The target, an HTH MarR-type domain-containing protein from Deinococcus: MTQTLKKPIKHLEIRTYRRLAHIYLDNQEDLQEVLSDLGISNTEFDLLALVHANAGIAQQDLAAGLLVSAPNITYHVQRLAQRGLLERTSSGKFKCLHLTPEGTALIEKALPRVIQHHEEQFSGLSREEQLTLNHLLQRVKKDRDRRKKQRKNKESIST

The starting design, a 74-residue minibinder: SEEAREMLRELARDEREDRRDFFAAARGQYAYYRRGGVSLEDIARRLRYSVSRFRAEMEMYRELLEIYGRKARQ

This is the structural model for those sequences.
């Protein structure tokens, strides 16, 4: 049994997916450690970083920039606001987010650590290799989105 | 080589699609926020970030096109 689990999977697409998944899971573990003394989760860091880069972003637009569902976004925004790290304001019909001075200070302390981690994560690749990898992943994502849009358009035509 | 020429063609196509998609998305975002009552100043701030990210993506395409352009001529 154990020896069979060590045999390489022949299907290239499955092997590629498993490599991506392991890299993602390892990254989540590493970032949790990097952020440990700041008292925020990886998701909370992503949210604060997104608001920091996009001051005034509408709360409902956060879902497009994050890897979590809308109910989880509401929970995290409420927690971060209660901690005094971000504020909500109205801009027209939308609830818009910006960092408080305390939230800005926190993210500015965290960002260099996270950037350094990602630089180390890819340090075994040349710049050309990193650019090519980034583009190939983008193509995979675009092809999936294109297929989903085509399926949705066919369903709309039949109604 | 033929592989480099193929990559060069694919990069050029992907760049054109991304450029087209960016401007379509930007027009949609503007209309969405205007209908929602967002001030022009706030819309401009958000579009400024979108343009900055778009410029970064176009610079990566430019760098890749140069790399594979040289490879295609070898």

The site had two main patches. One was a target helix running from Arg127 to Arg146, with Leu131 and His135 among its charged residues. The other combined the strand residues Ser91, Phe94 and Cys96 with neighbouring loops and a helix bearing Asp61. The binder lay across both with two helices joined by a short loop. All structures here were modelled, and every effect on binding came from computation rather than experiment. Substitutions always refer to the binder, and the parent is the best design up to that point.

The first mutant combined Glu17Gln, Tyr33Lys and Glu63Tyr, and ranked far lower than the starting design. On helix 1, Glu17 had formed salt bridges with the target's Lys142 and Arg146, while Tyr33 had hydrogen-bonded to its Asp61 and packed against its Phe94. On helix 2, Glu63 had paired with target Arg127. The mutant could not be placed reliably, but removing acids opposite basic residues was a plausible cost.

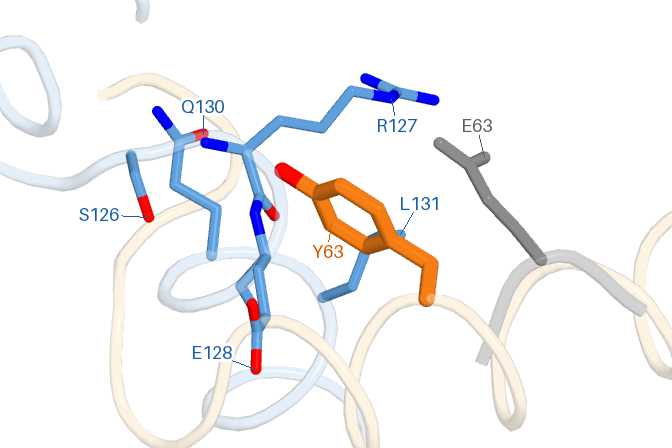
Glu63Tyr overlaid on the parent's pose near target Arg127 and Leu131, with the old side chain gray, the new one orange and target residues blue. Throughout, dashed lines are the polar contacts of just the one model drawn; the discussion ignores those that don't recur across predictions.

With Asp14Leu, Tyr32Pro and Leu64His, predicted binding was much weaker, and no dependable pose emerged. Asp14 had engaged the target's His135 and Arg139 through polar bonds that leucine cannot make. Tyr32 had contacted target Gln60 and Phe94, and Leu64 had rested on target Leu131 and His135. Proline may also have distorted helix 1.

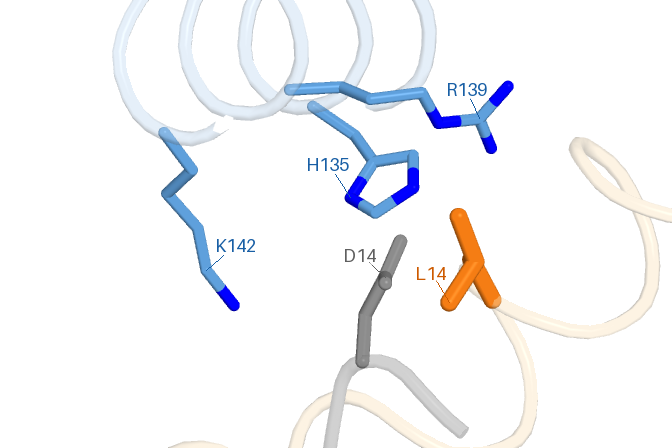
Asp14Leu overlaid on the parent's pose, with target His135, Arg139 and Lys142.

Tyr33Ile with Glu63Asp was predicted to impair binding severely, leaving the pose uncertain. Isoleucine lacks the ring and hydroxyl that Tyr33 had offered the target's Phe94 and Asp61. Aspartate kept the charge at 63 but is a carbon shorter, perhaps too short to lie along target Leu131 and still reach Arg127.

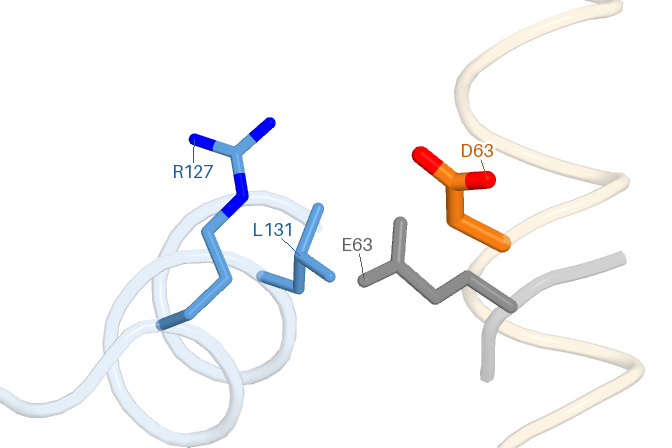
Glu63Asp with target Arg127 and Leu131.

Arg35Gln plus Glu63Tyr was far less likely to bind, by the model, which settled on no clear pose. Arg35, on helix 1, had made no consistent contact with the target. Suspicion therefore fell on losing Glu63's salt bridge to target Arg127, although an indirect role for Arg35 could not be excluded.

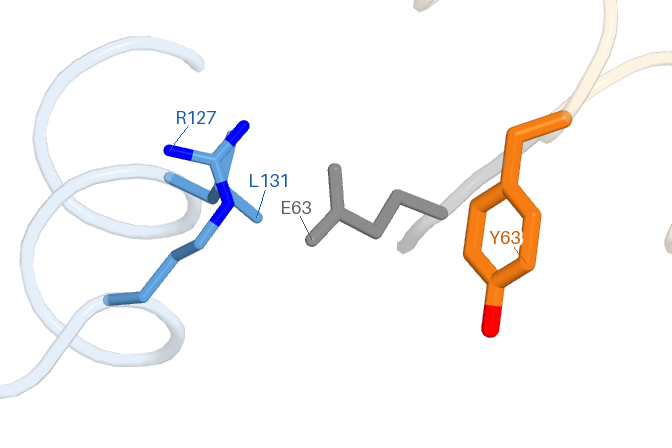
Glu63Tyr overlaid on the parent's pose, with target Arg127 and Leu131.

Asp18Leu and Asp42Gln together were predicted to weaken binding greatly. Asp18, on helix 1, had bonded to the target's Gln138 and Lys142, and Asp42, on helix 2, to its Ser91. Without a trustworthy pose, I could only infer that disturbing a polar anchor in each patch was too costly.

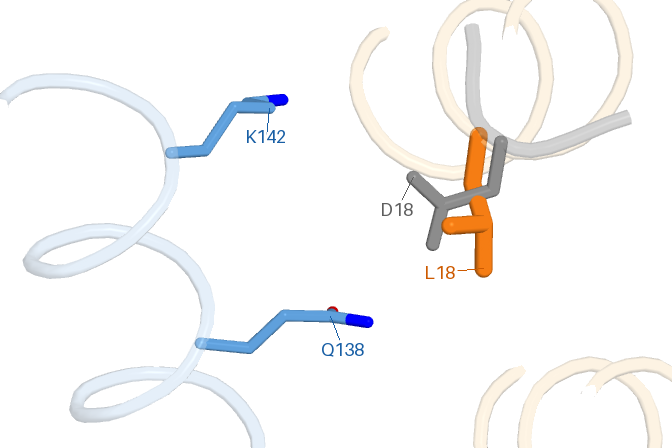
Asp18Leu with target Gln138 and Lys142.

The helix 2 mutant with Arg46Glu, Met60Leu and Leu64Ile ranked far lower and had no convincing placement. Arg46 had donated a hydrogen bond to the backbone of target Gly56, which glutamate cannot do, and the new charge may have been unwelcome near target Asp61. The other two substitutions reshaped hydrophobic side chains that had packed on target Leu131.

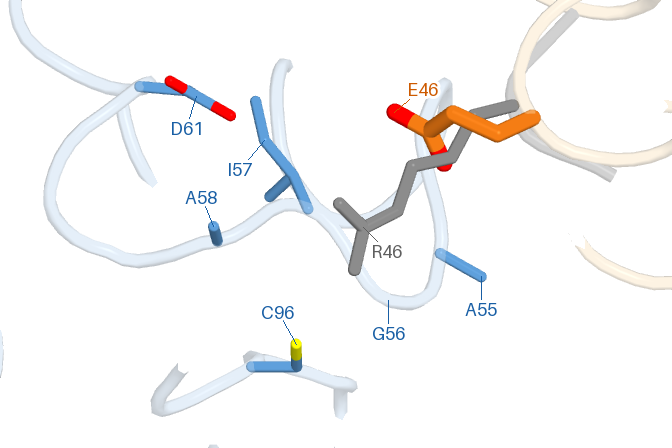
Arg46Glu overlaid on the parent's pose, with target Gly56, Ala58, Asp61 and Cys96.

Ser50Phe, Leu64His and Tyr68Met, also on helix 2, were predicted to strengthen binding, and this mutant became the parent. His64 kept the packing on target Leu131 and both packed against and hydrogen-bonded to target Thr132, previously Tyr68's partner. Met68 settled against target Glu128, while Phe50 only grazed target Asp61. The gain came despite lost salt bridges from Asp14 and Glu17 to target Arg139 and Arg146. Histidine may have suited this partly polar surface, and its earlier poor showing had come in different company.

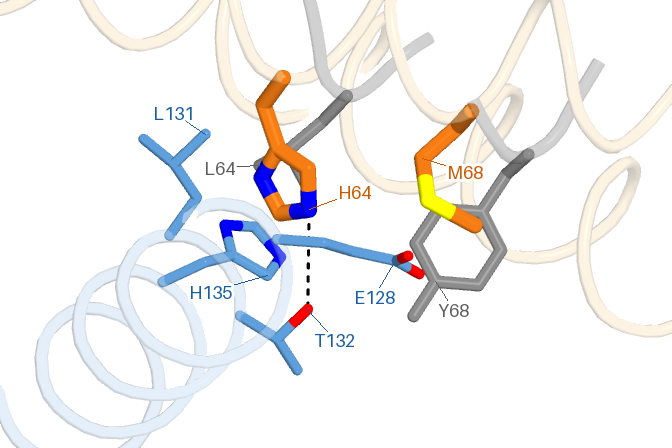
Leu64His and Tyr68Met with target Glu128, Leu131, Thr132 and His135.

Glu10Tyr with Ser52Val left predicted binding essentially unchanged, so the parent stayed. On helix 1, Tyr10 packed against target Arg139 where Glu10 had formed a salt bridge, possibly a fair trade because aromatic rings stack well on arginine. Val52, on helix 2, lost only a faint contact with target Asn54.

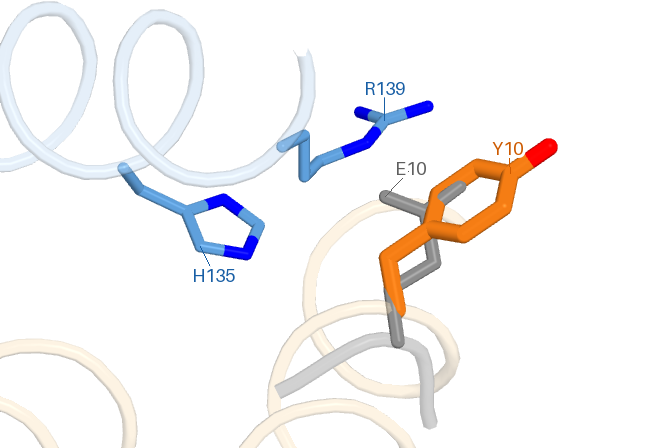
Glu10Tyr with target His135 and Arg139.

For Met60Thr with Ile67Lys, predicted binding was far weaker and the pose unresolved. Met60 had been brushing the target's Leu131 and Asn134, and Ile67 had packed against its Glu128. Lysine might have paired with that glutamate, but it also brought positive charge near target Arg127. Both substitutions reduced the hydrophobic character of this face of helix 2.

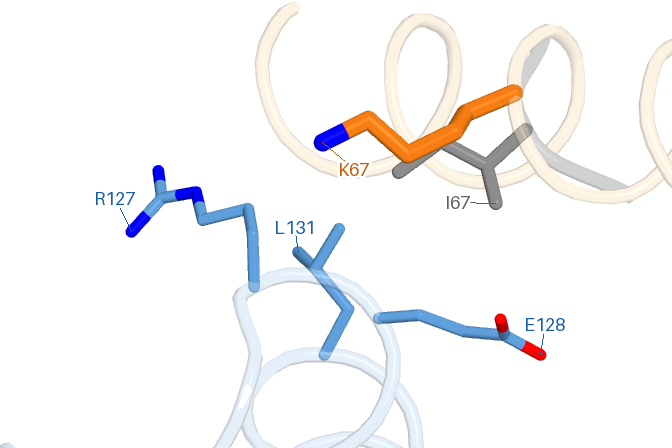
Ile67Lys overlaid on the parent's pose, with target Arg127, Glu128 and Leu131.

Gly36Trp, Gly37Asn and Phe50Val ranked about level with the parent and were not kept. Gly36, at the end of helix 1, had made a backbone hydrogen bond to target Lys93, while Gly37 and Phe50 had only skimmed the target. None of the replacements made a steady contact. Glu17 regained its salt bridge to target Arg146, which may have offset the loss.

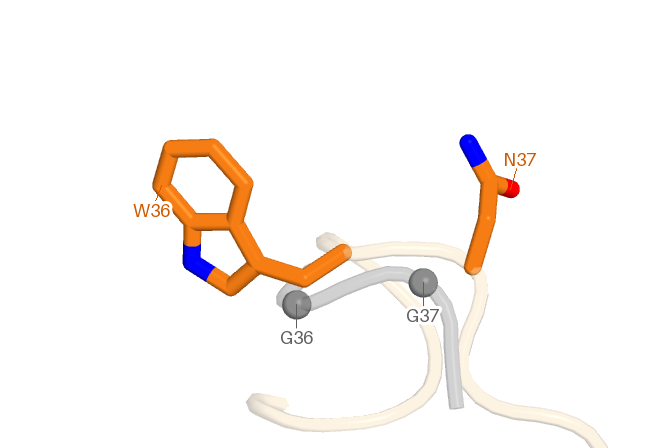
Gly36Trp and Gly37Asn, with the old binder overlaid on the new pose and no target residue close enough to draw.

Met7Lys and Arg46Phe were predicted to improve binding, and both were carried forward. In the parent, Arg46 had only lightly touched the target around Ala58, Phe94 and Cys96, whereas Phe46 packed against those residues. A ring probably suited this nonpolar patch better than a flexible, charged chain. On helix 1, Lys7 turned a marginal contact with target His135 into a hydrogen bond, and elsewhere Tyr49 and Phe50 now packed on target Asp61. The two substitutions' contributions could not be separated.

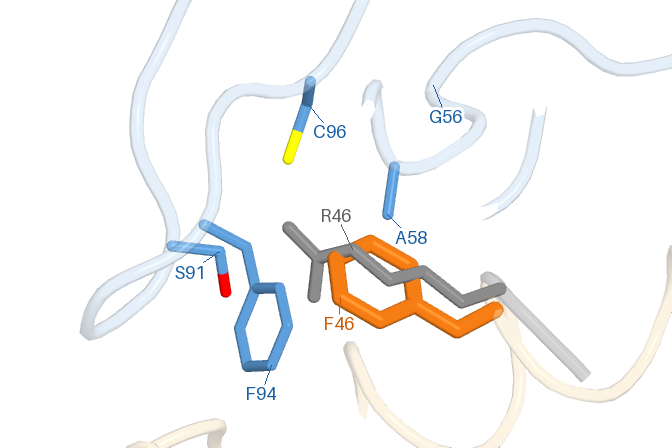
Arg46Phe with target Gly56, Ala58, Ser91, Phe94 and Cys96.

The mutant with Asp14His, Phe46Ala and Ser52Gln ranked lower. His14 actually gained contacts, packing and hydrogen-bonding with the target's His135 and Arg139, although Lys7 lost its bond to His135. Gln52 had no steady partner. Ala46 gave up the packing on target Ala58, Phe94 and Cys96, and leaving that patch uncovered seemed the likeliest cause.

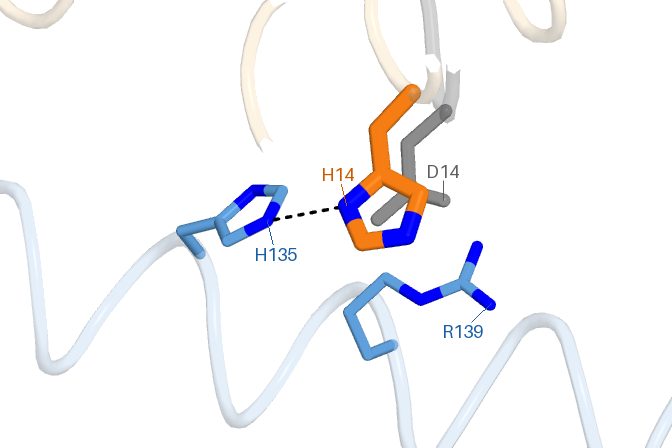
Asp14His with target His135 and Arg139.

Val38Ala, Glu57Asp and Met60Leu made the design more likely to bind, by the model, giving a new parent. Ala38 still packed on target Phe94, and its loop neighbour Ser39 gained a backbone hydrogen bond to target Ser91, perhaps because a smaller side chain let the loop approach. Leu60 packed on target Leu131, which methionine had only brushed, so it was probably not to blame in its earlier combination. Asp57, on helix 2, lost a marginal contact with target Gln138.

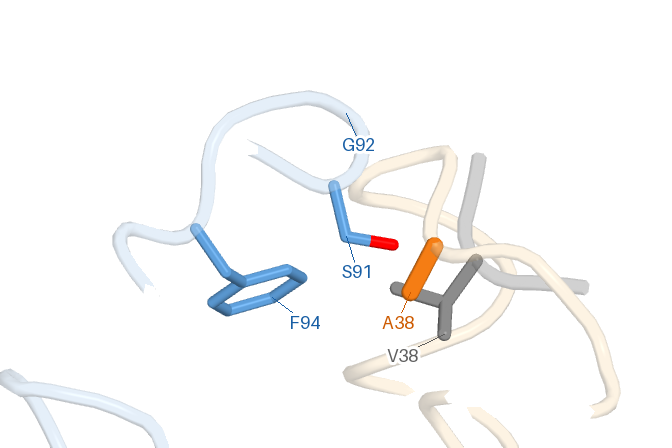
Val38Ala with target Ser91, Gly92 and Phe94.

Predicted binding was much weaker with Tyr32Leu, Tyr33Ile and Ala38Lys. All three original residues had packed on target Phe94. Leu32 and Ile33 made no steady contacts, and Lys38 only grazed the target. The hydrogen bonds from Gly36, Ser39 and Asp42 to the target's Lys93 and Ser91 also vanished, suggesting that this packing had held the whole turn in place.

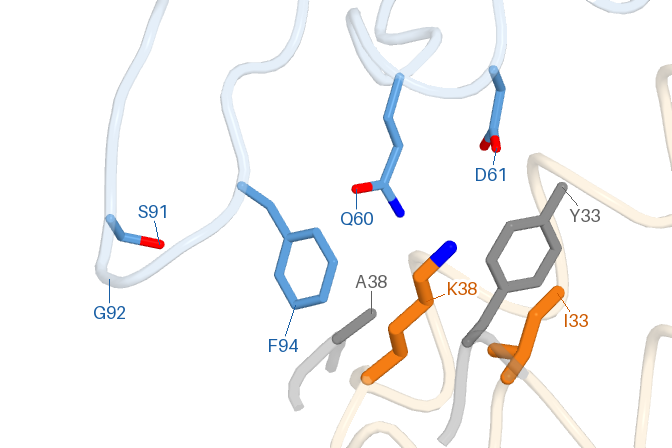
Ala38Lys and Tyr33Ile with target Gln60, Asp61, Ser91, Gly92 and Phe94.

Phe46Glu, Tyr49Phe and Glu63Ala ranked far lower, with no credible pose. Glutamate put a charge where Phe46 had covered the nonpolar patch. Phe49 lacked the hydroxyl that had bonded to the backbone of target Gly65, and Ala63 could not pair with target Arg127. Any of these could have contributed.

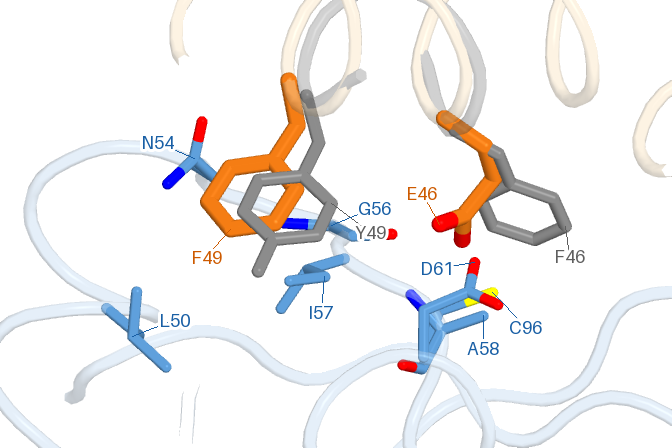
Phe46Glu and Tyr49Phe overlaid on the parent's pose, with target Asn54, Ile57, Ala58, Asp61 and Cys96.

Glu10Tyr, Tyr33Leu and Arg53Glu were predicted to weaken binding. Leu33 still packed on target Phe94 but lost hold of target Asp61. On helix 2, Glu53 could not replace Arg53's hydrogen bond to the backbone of target Ala64, and Tyr49 lost its contacts with target Asp61 and Gly65. Tyr10 found no steady partner this time. Loosening around the target's Asp61 helix was a reasonable explanation.

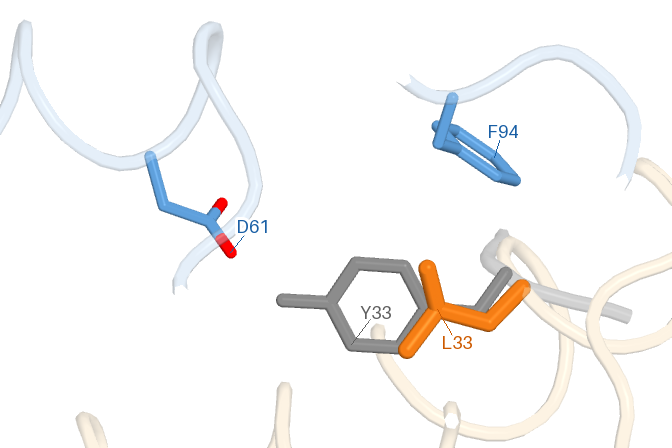
Tyr33Leu with target Asp61 and Phe94.

With Glu17Ala, Phe46Ala and Glu63His, the design was much less likely to bind, by the model. Ala17 lost the salt bridges to target Lys142 and Arg146. His63 kept the packing on target Leu131 but not the salt bridge to Arg127. Ala46 again vacated the nonpolar patch, and Tyr33, Tyr49 and Arg53 lost contacts nearby, so the damage probably spanned both patches.

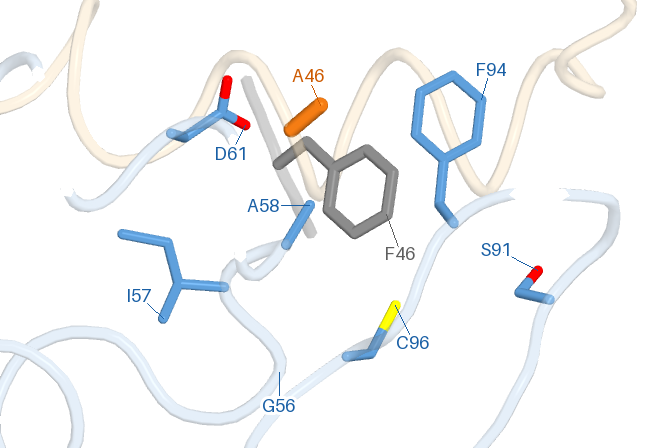
Phe46Ala with target Ile57, Ala58, Asp61, Phe94 and Cys96.

The best design overall carried Met7Lys, Val38Ala, Arg46Phe, Ser50Phe, Glu57Asp, Met60Leu, Leu64His and Tyr68Met. It ranked far higher than the start, and its predicted interface was confident.

Its sequence: SEEAREKLRELARDEREDRRDFFAAARGQYAYYRRGGASLEDIARFLRYFVSRFRADMELYREHLEIMGRKARQ

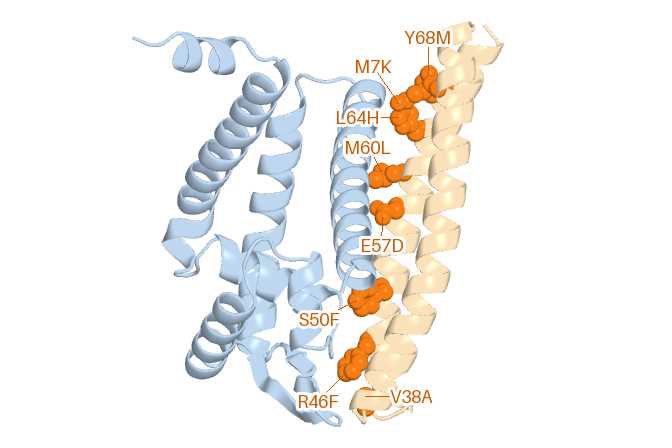
The final complex, with the target pale blue, the binder pale orange and the side chains that differ from the start as orange spheres.

Since every mutant carried several substitutions, the preferences of single positions remained inferences. Around the target's Phe94, the predictions favored aromatic packing: phenylalanine at binder position 46 over target Ile57, Ala58 and Cys96, tyrosines at 32 and 33, and a small residue at 38. They also favored keeping hydrogen bonds at the rim, from Tyr33 to target Asp61, Asp42 to target Ser91, and Tyr49 and Arg53 to the target's backbone.

Along the target's long helix, the predictions favored acids facing basic residues, particularly Glu63 opposite target Arg127, and Glu17 and Asp18 opposite target Lys142. Between them, the preferred binder had leucine at 60 and histidine at 64 against target Leu131, hydrophobic residues at 67 and 68, and hydrogen-bonding side chains at 7 and 14 for target His135. Positions 10, 36, 37, 50 and 52 appeared more tolerant. The changes to avoid, by these predictions, were alanine or glutamate at 46, a charged or aliphatic replacement for Tyr33, and any of the tested departures from glutamate at 63, even aspartate.